# Mutating a minibinder against a Campylobacterales DNA-binding protein

The target is a DNA-binding protein from Campylobacterales, or possibly one domain of it.

Target sequence: MNVNYNSLLPNKILFSLKEIEDLGVIKTDMAKKLIYSGFLEVVKIGNKIHISREELIRYLKENTYPAKNIA

Starting minibinder: MSNIKLTKKEKEVVKELGESNVESAIGYAAYLARKRRENGKNEVSDSQIRSYAESMIDEPTDKQADLVVKIIKRELKQ

Nothing here is measured; every structure and every effect on binding is a computed prediction.

## Mutant 1: D58R

The starting design is the first running best. Its Asp58, in a loop, forms a salt bridge with the target's Lys48. Is D58R harmful or helpful to the complex?

Result: Very harmful, by prediction. No reliable binding arrangement emerges, probably because the mutation replaces an attraction to Lys48 with a repulsion between positive charges. Asp58 stays.

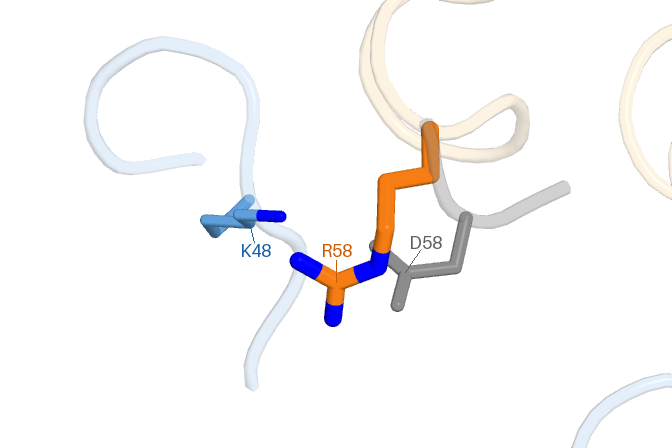
D58R beside target Lys48, with the old side chain in gray, the new one in orange and target residues in blue. In every panel, a dashed line is a polar contact in that particular model; the description keeps to bonds found in a majority of the models.

## Mutant 2: S20K

Ser20, in the binder's second helix, hydrogen-bonds to the target's Asp29. Would the S20K mutant outcompete the running best for the target?

Result: No, it is predicted to lose by a wide margin. Its placement on the target is uncertain. Lysine could in principle pair with aspartate, but it may be too long for a spot that suits serine's short reach. Ser20 stays.

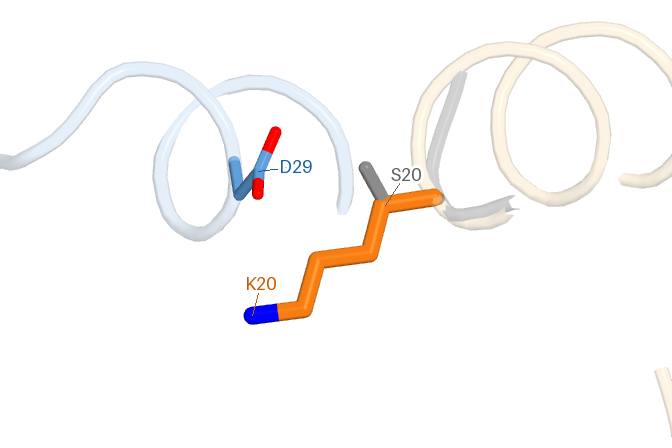
S20K near target Asp29, with the mutant laid onto the earlier design's pose.

## Mutant 3: S55Y

Ser55, in the binder's third helix, hydrogen-bonds to target Lys44 and the backbone of target Asn47, and rests against target Ile49. What is the net effect of S55Y on binding?

Result: A large predicted loss, so Ser55 is kept. The mutant finds no convincing fit. Tyrosine also has a hydroxyl, but its bulky ring likely holds that group too far out to make serine's bonds.

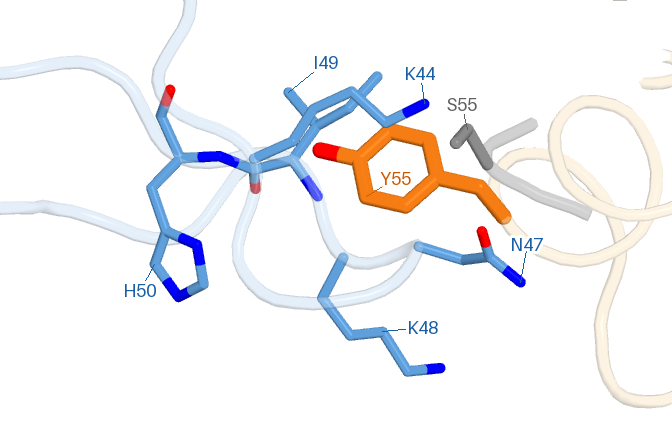
S55Y superimposed on the earlier pose, among target Lys44, Asn47, Lys48, Ile49 and His50.

## Mutant 4: Y31F and S55D

The binder's Tyr31, in helix 2, lies against target Tyr36 and Gly38, while its Ser55 bonds to target Lys44 and Asn47. Would the mutant with Y31F and S55D bind less well than the running best?

Result: Yes, far less well in the prediction, and both mutations are dropped. The new contacts cannot be trusted. Phenylalanine lacks tyrosine's hydroxyl, and aspartate cannot donate a hydrogen bond as serine does; either change could be responsible.

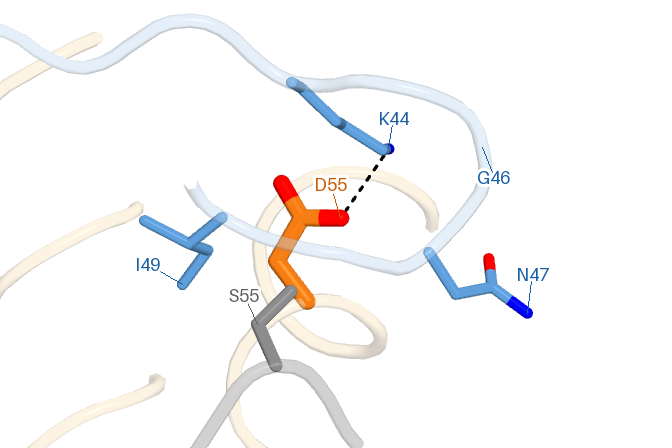
S55D with target Lys44, Gly46, Asn47 and Ile49.

## Mutant 5: S55E

This mutation puts glutamate in place of binder Ser55, the partner of target Lys44, Asn47 and Ile49. What does S55E do to binding?

Result: It sharply weakens predicted binding and is discarded. No well-defined complex appears. A negative charge near Lys44 looks attractive, but apparently cannot make up for losing a compact hydroxyl.

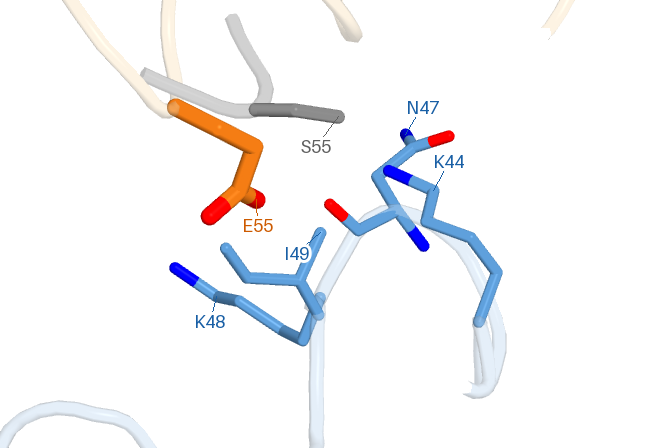
S55E with target Lys44, Asn47, Lys48 and Ile49.

## Mutant 6: S24E

Ser24, in binder helix 2, sits against the target's Lys32 and Tyr36. Is the S24E mutant worse at binding than the running best?

Result: Yes, it is predicted to be much worse, and the running best stands. How it would dock is unclear. The space beside Lys32 and Tyr36 may be too tight for a long, charged side chain, even one complementary to lysine.

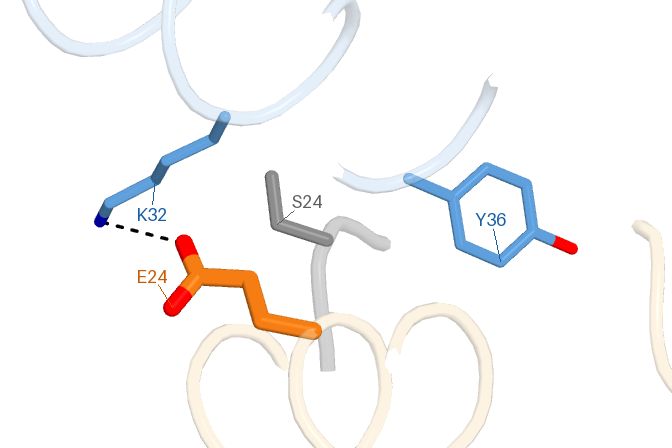
S24E beside target Lys32 and Tyr36.

## Mutant 7: E23R

Glu23, in binder helix 2, only grazes the target's Tyr36. Does E23R harm or help the complex?

Result: It is predicted to do great harm, so Glu23 stays. The mutant has no dependable placement, which so slight a contact does not explain. One possibility is that reversing the charge makes the binder less suited to this lysine-rich surface.

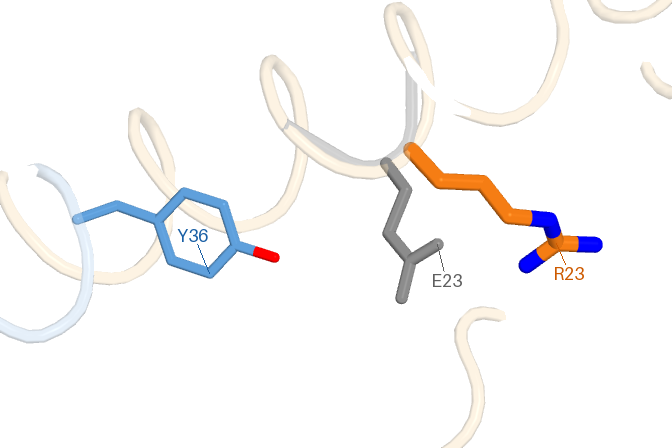
E23R near target Tyr36, with the mutant overlaid on the earlier pose.

## Mutant 8: Y31E and S55V

Binder Tyr31 covers target Tyr36 and Gly38, and binder Ser55 meets target Lys44, Asn47 and Ile49. Would a mutant carrying Y31E and S55V outcompete the running best?

Result: No, it is expected to lose heavily, and neither mutation is kept. No credible complex is found. Glutamate brings charge to a packing position, and valine removes a hydrogen-bonding hydroxyl, but their effects cannot be separated here.

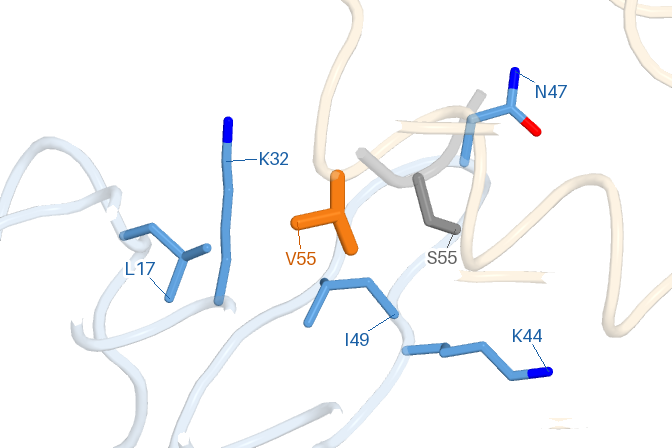
S55V with target Leu17, Lys32, Lys44, Asn47 and Ile49.

## Mutant 9: Y31W

Here a larger aromatic residue replaces binder Tyr31, which contacts target Tyr36 and Gly38. What is the net effect on binding when the running best takes Y31W?

Result: A large net loss in computed binding, so the mutation is set aside. The binding geometry is unresolved. Tryptophan's double ring may be too bulky to settle against Tyr36.

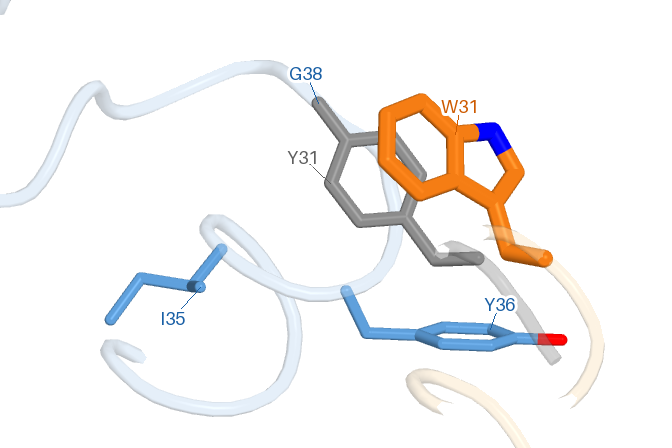
Y31W beside target Ile35, Tyr36 and Gly38.

## Mutant 10: Y28V

Tyr28, in binder helix 2, lies across a hydrophobic patch formed by target Ile35, Tyr36 and Ile49. Would the Y28V mutant bind less well than the running best?

Result: Yes, predicted binding is far poorer, and Tyr28 stays. The mutant cannot be placed with confidence. Valine is hydrophobic, but probably too short to span the patch, and its branched shape is less favorable in a helix.

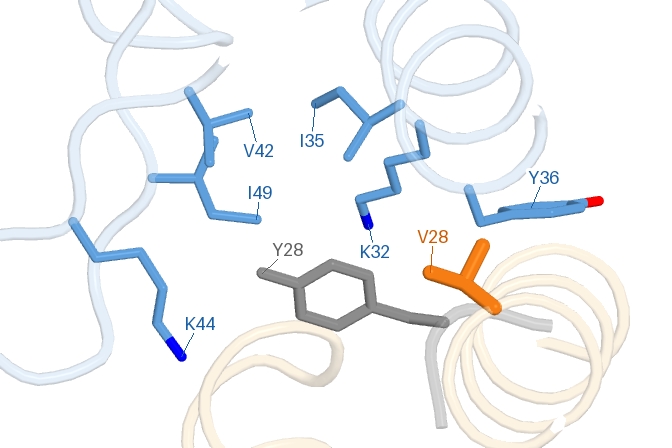
Y28V laid onto the earlier pose, with target residues including Ile35, Tyr36 and Ile49.

## Mutant 11: G27V

Gly27, in binder helix 2, makes only glancing contact with the target's Tyr36. What does G27V do to binding?

Result: It greatly weakens modelled binding, so Gly27 remains. No trustworthy arrangement emerges. Glycine may be useful precisely because it has no side chain, leaving room for Tyr36 that valine would fill.

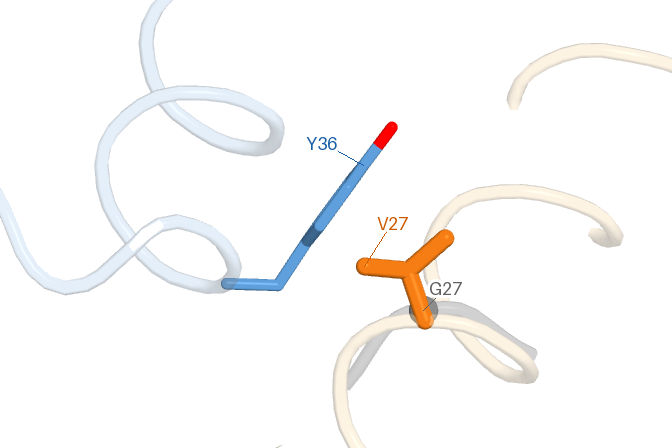
G27V next to target Tyr36, with the mutant superimposed on the earlier pose.

## Mutant 12: Y31L

Leucine replaces the binder's Tyr31, whose ring rests on target Tyr36 and Gly38. Is the Y31L mutant worse at binding than the running best?

Result: No, it is predicted to be better, and it becomes the running best. Leu31 still contacts Tyr36 but no longer Gly38, and binder Tyr28 loses its own contact with Tyr36. The contacts alone therefore do not explain the gain. Leucine, smaller than tyrosine or tryptophan and well suited to helices, may simply fit more comfortably.

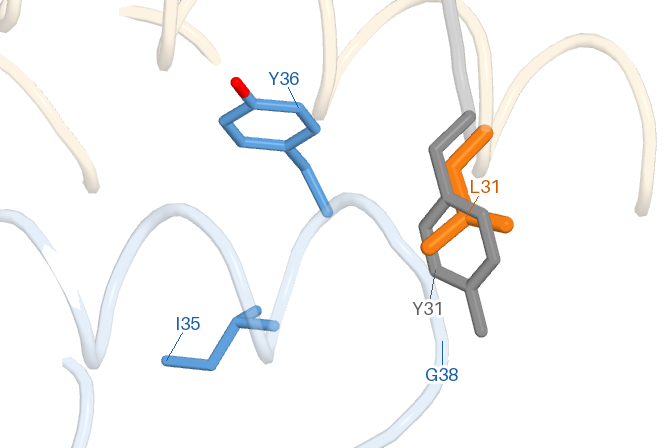
Y31L beside target Ile35, Tyr36 and Gly38.

## Mutant 13: S24A

In the running best, which now carries Leu31, Ser24 nestles against the target's Lys32 and Tyr36. Is S24A harmful or helpful to the complex?

Result: Helpful, by prediction, and S24A is carried forward with Y31L. Ala24 touches the same target residues. The position seems to call for close packing by a small group: alanine sheds a polar hydroxyl and favors the helix, without glutamate's length or charge.

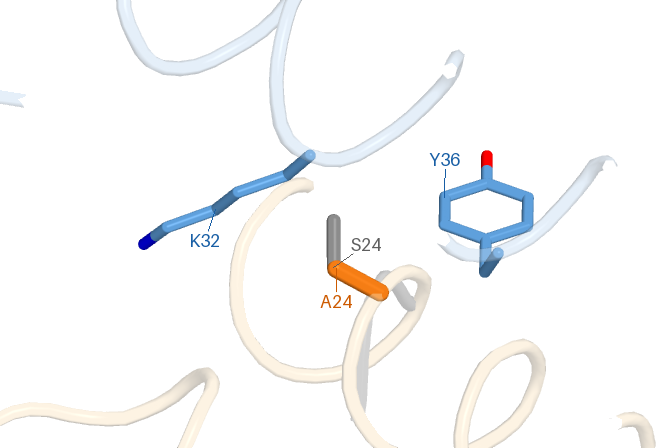
S24A beside target Lys32 and Tyr36.

## Mutant 14: L32Q and S51D

Binder Leu32, in helix 2, has no lasting contact with the target. Binder Ser51, in helix 3, hydrogen-bonds to target Asn47. Would the mutant with L32Q and S51D outcompete the running best?

Result: Yes, it is predicted to, and both mutations join the running best. Gln32 makes no steady contact either, and Asp51 only brushes target Lys44 and Asn47. Binder Glu54 stops packing against Asn47, though it keeps its hydrogen bond there. These contacts do not account for the gain. Extra negative charge near Lys44 may help, but neither mutation can be credited alone.

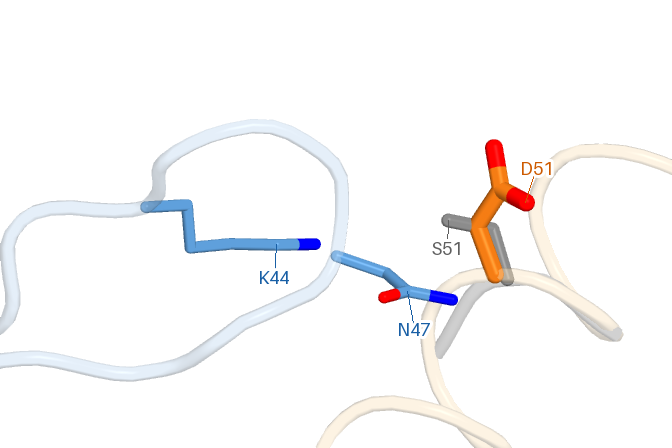
S51D near target Lys44 and Asn47.

## Mutant 15: S20H and M56W

Binder Ser20 bonds to target Asp29. Binder Met56, in helix 3, presses against target Lys32 and Ile35, and its backbone hydrogen-bonds to that lysine. What is the net effect of S20H and M56W on binding?

Result: A large predicted loss, and both are dropped. The mutant has no clear seat on the target. Each mutation introduces a ring that could crowd the interface, and either or both may be at fault.

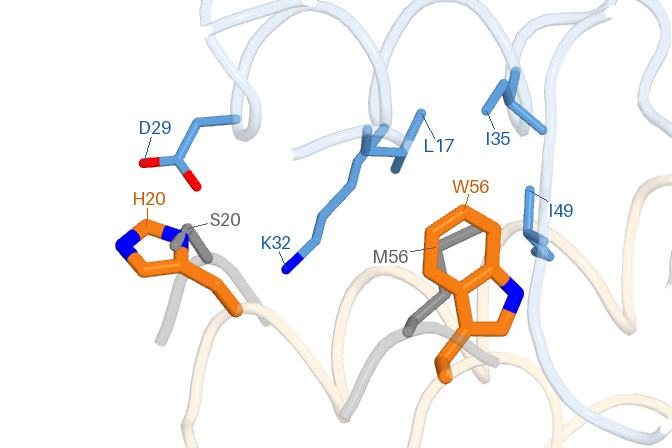
M56W and S20H with target Leu17, Asp29, Lys32, Ile35 and Ile49.

## Mutant 16: M56L

One hydrophobic residue replaces another at binder Met56, the neighbor of target Lys32 and Ile35. Would the M56L mutant bind less well than the running best?

Result: Yes, it is computed to bind far less well, so Met56 stays. Leu56 keeps the backbone bond and packing with Lys32, but trades Ile35 for target Ile49. Binder Asp51 even gains a salt bridge to target Lys44. The contacts hardly explain so large a loss, though methionine's flexible, unbranched chain may reach Ile35 in a way leucine cannot.

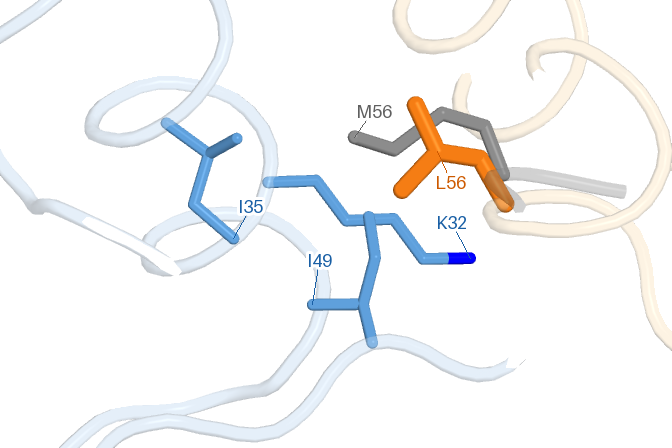
M56L among target Lys32, Ile35 and Ile49.

## Mutant 17: S55P

In the running best, Ser55 still bonds to target Lys44 and the target's Asn47 backbone, and touches target Ile49. What does S55P do to binding?

Result: It weakens predicted binding and is not kept. Pro55 rests against Asn47 and Ile49 without serine's hydrogen bonds. The backbone of binder Asp51 gains a bond to Lys44, but binder Asp58 loses its salt bridge to target Lys48. The lost polar contacts likely outweigh the new one, and proline may also distort the helix.

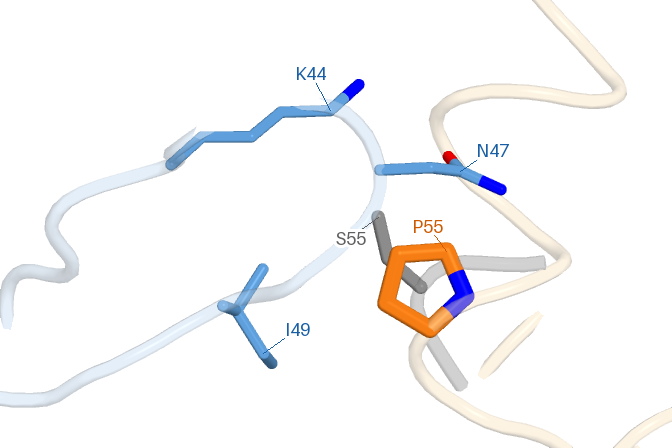
S55P with target Lys44, Asn47 and Ile49.

## Mutant 18: G27D and S55D

Binder Gly27 lightly touches target Tyr36, while binder Ser55 engages target Lys44, Asn47 and Ile49. Is the mutant with G27D and S55D worse at binding than the running best?

Result: Yes, much worse by prediction, and the running best is unchanged. The modelled complex is too uncertain to interpret. Aspartate might crowd Tyr36 at one position, disrupt serine's bonding at the other, or do both.

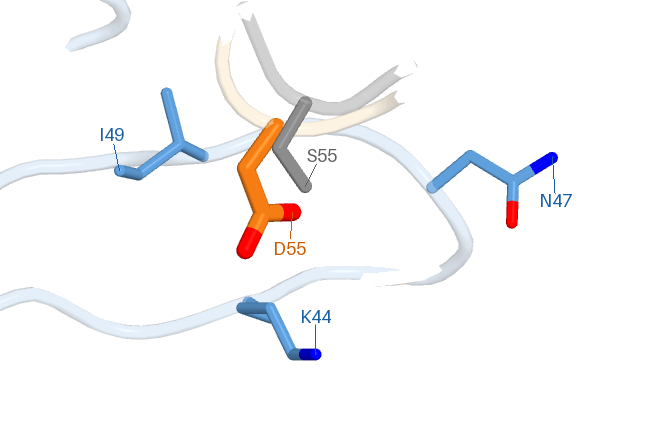
S55D with target Lys44, Asn47 and Ile49.

## Mutant 19: Y28K and E54R

Binder Tyr28 now lies on target Ile35 and Ile49, and binder Glu54, in helix 3, hydrogen-bonds to target Asn47. Are Y28K and E54R together harmful or helpful to the complex?

Result: Harmful, in the prediction, and neither is kept. The binder sits differently on the target, and neither Lys28 nor Arg54 holds a lasting contact. Lost hydrophobic packing, the missing hydrogen bond and added positive charge could all contribute.

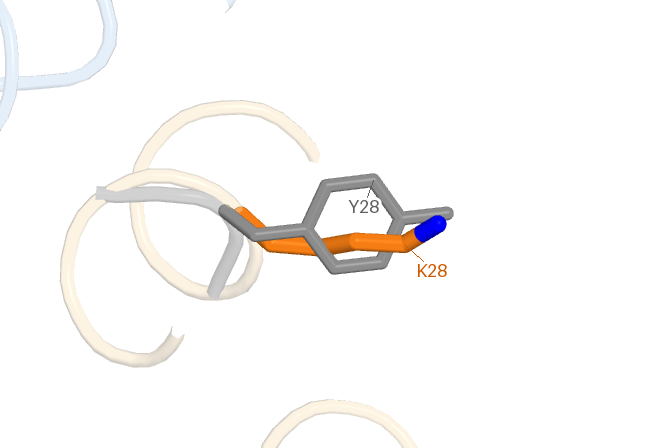
Y28K with the old binder laid onto the new pose, where no target residue is near enough to be drawn.

## Which design is best overall?

Mutant 14, which carries S24A, Y31L, L32Q and S51D, is the best. It is predicted to bind far better than the starting design, and its interface is modelled with confidence.

Final sequence: MSNIKLTKKEKEVVKELGESNVEAAIGYAALQARKRRENGKNEVSDSQIRDYAESMIDEPTDKQADLVVKIIKRELKQ

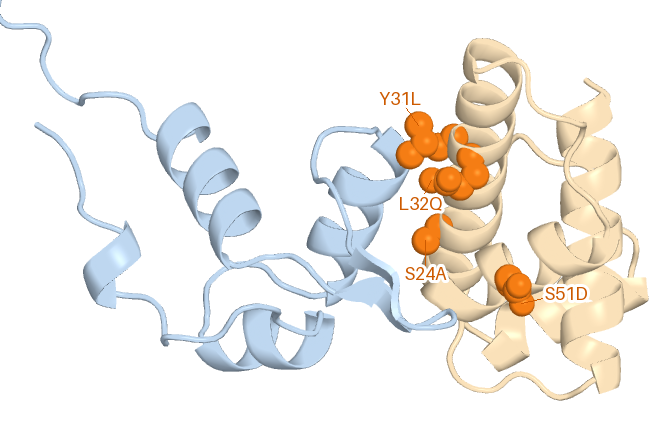
The whole final complex, with the target in pale blue, the binder in pale orange and side chains that differ from the start as orange spheres.

## What does this target want from a binder?

Along binder helix 2, the predictions favor modest side chains around target Tyr36: alanine at 24, glycine at 27 and leucine at 31. Hydrophobic reach comes from the ring of binder Tyr28, over target Ile35 and Ile49, and from the flexible Met56 of helix 3, against target Lys32 and Ile35.

Around this core, they favor keeping the polar contacts. Binder Ser20 pairs with target Asp29, binder Asn21 (never mutated) with target Lys32, binder Glu54 with target Asn47, and binder Asp58 with target Lys48. Binder Ser55 offers a small hydroxyl beside target Lys44 and Asn47, and every mutant that replaces it fares worse. The binder's Gln32 and Asp51 are supported only as a pair.

The predictions argue against adding bulk at binder positions 20, 24, 27, 31 and 55, shortening Tyr28, swapping Met56 for leucine, or turning acidic residues into arginine near this lysine-rich surface.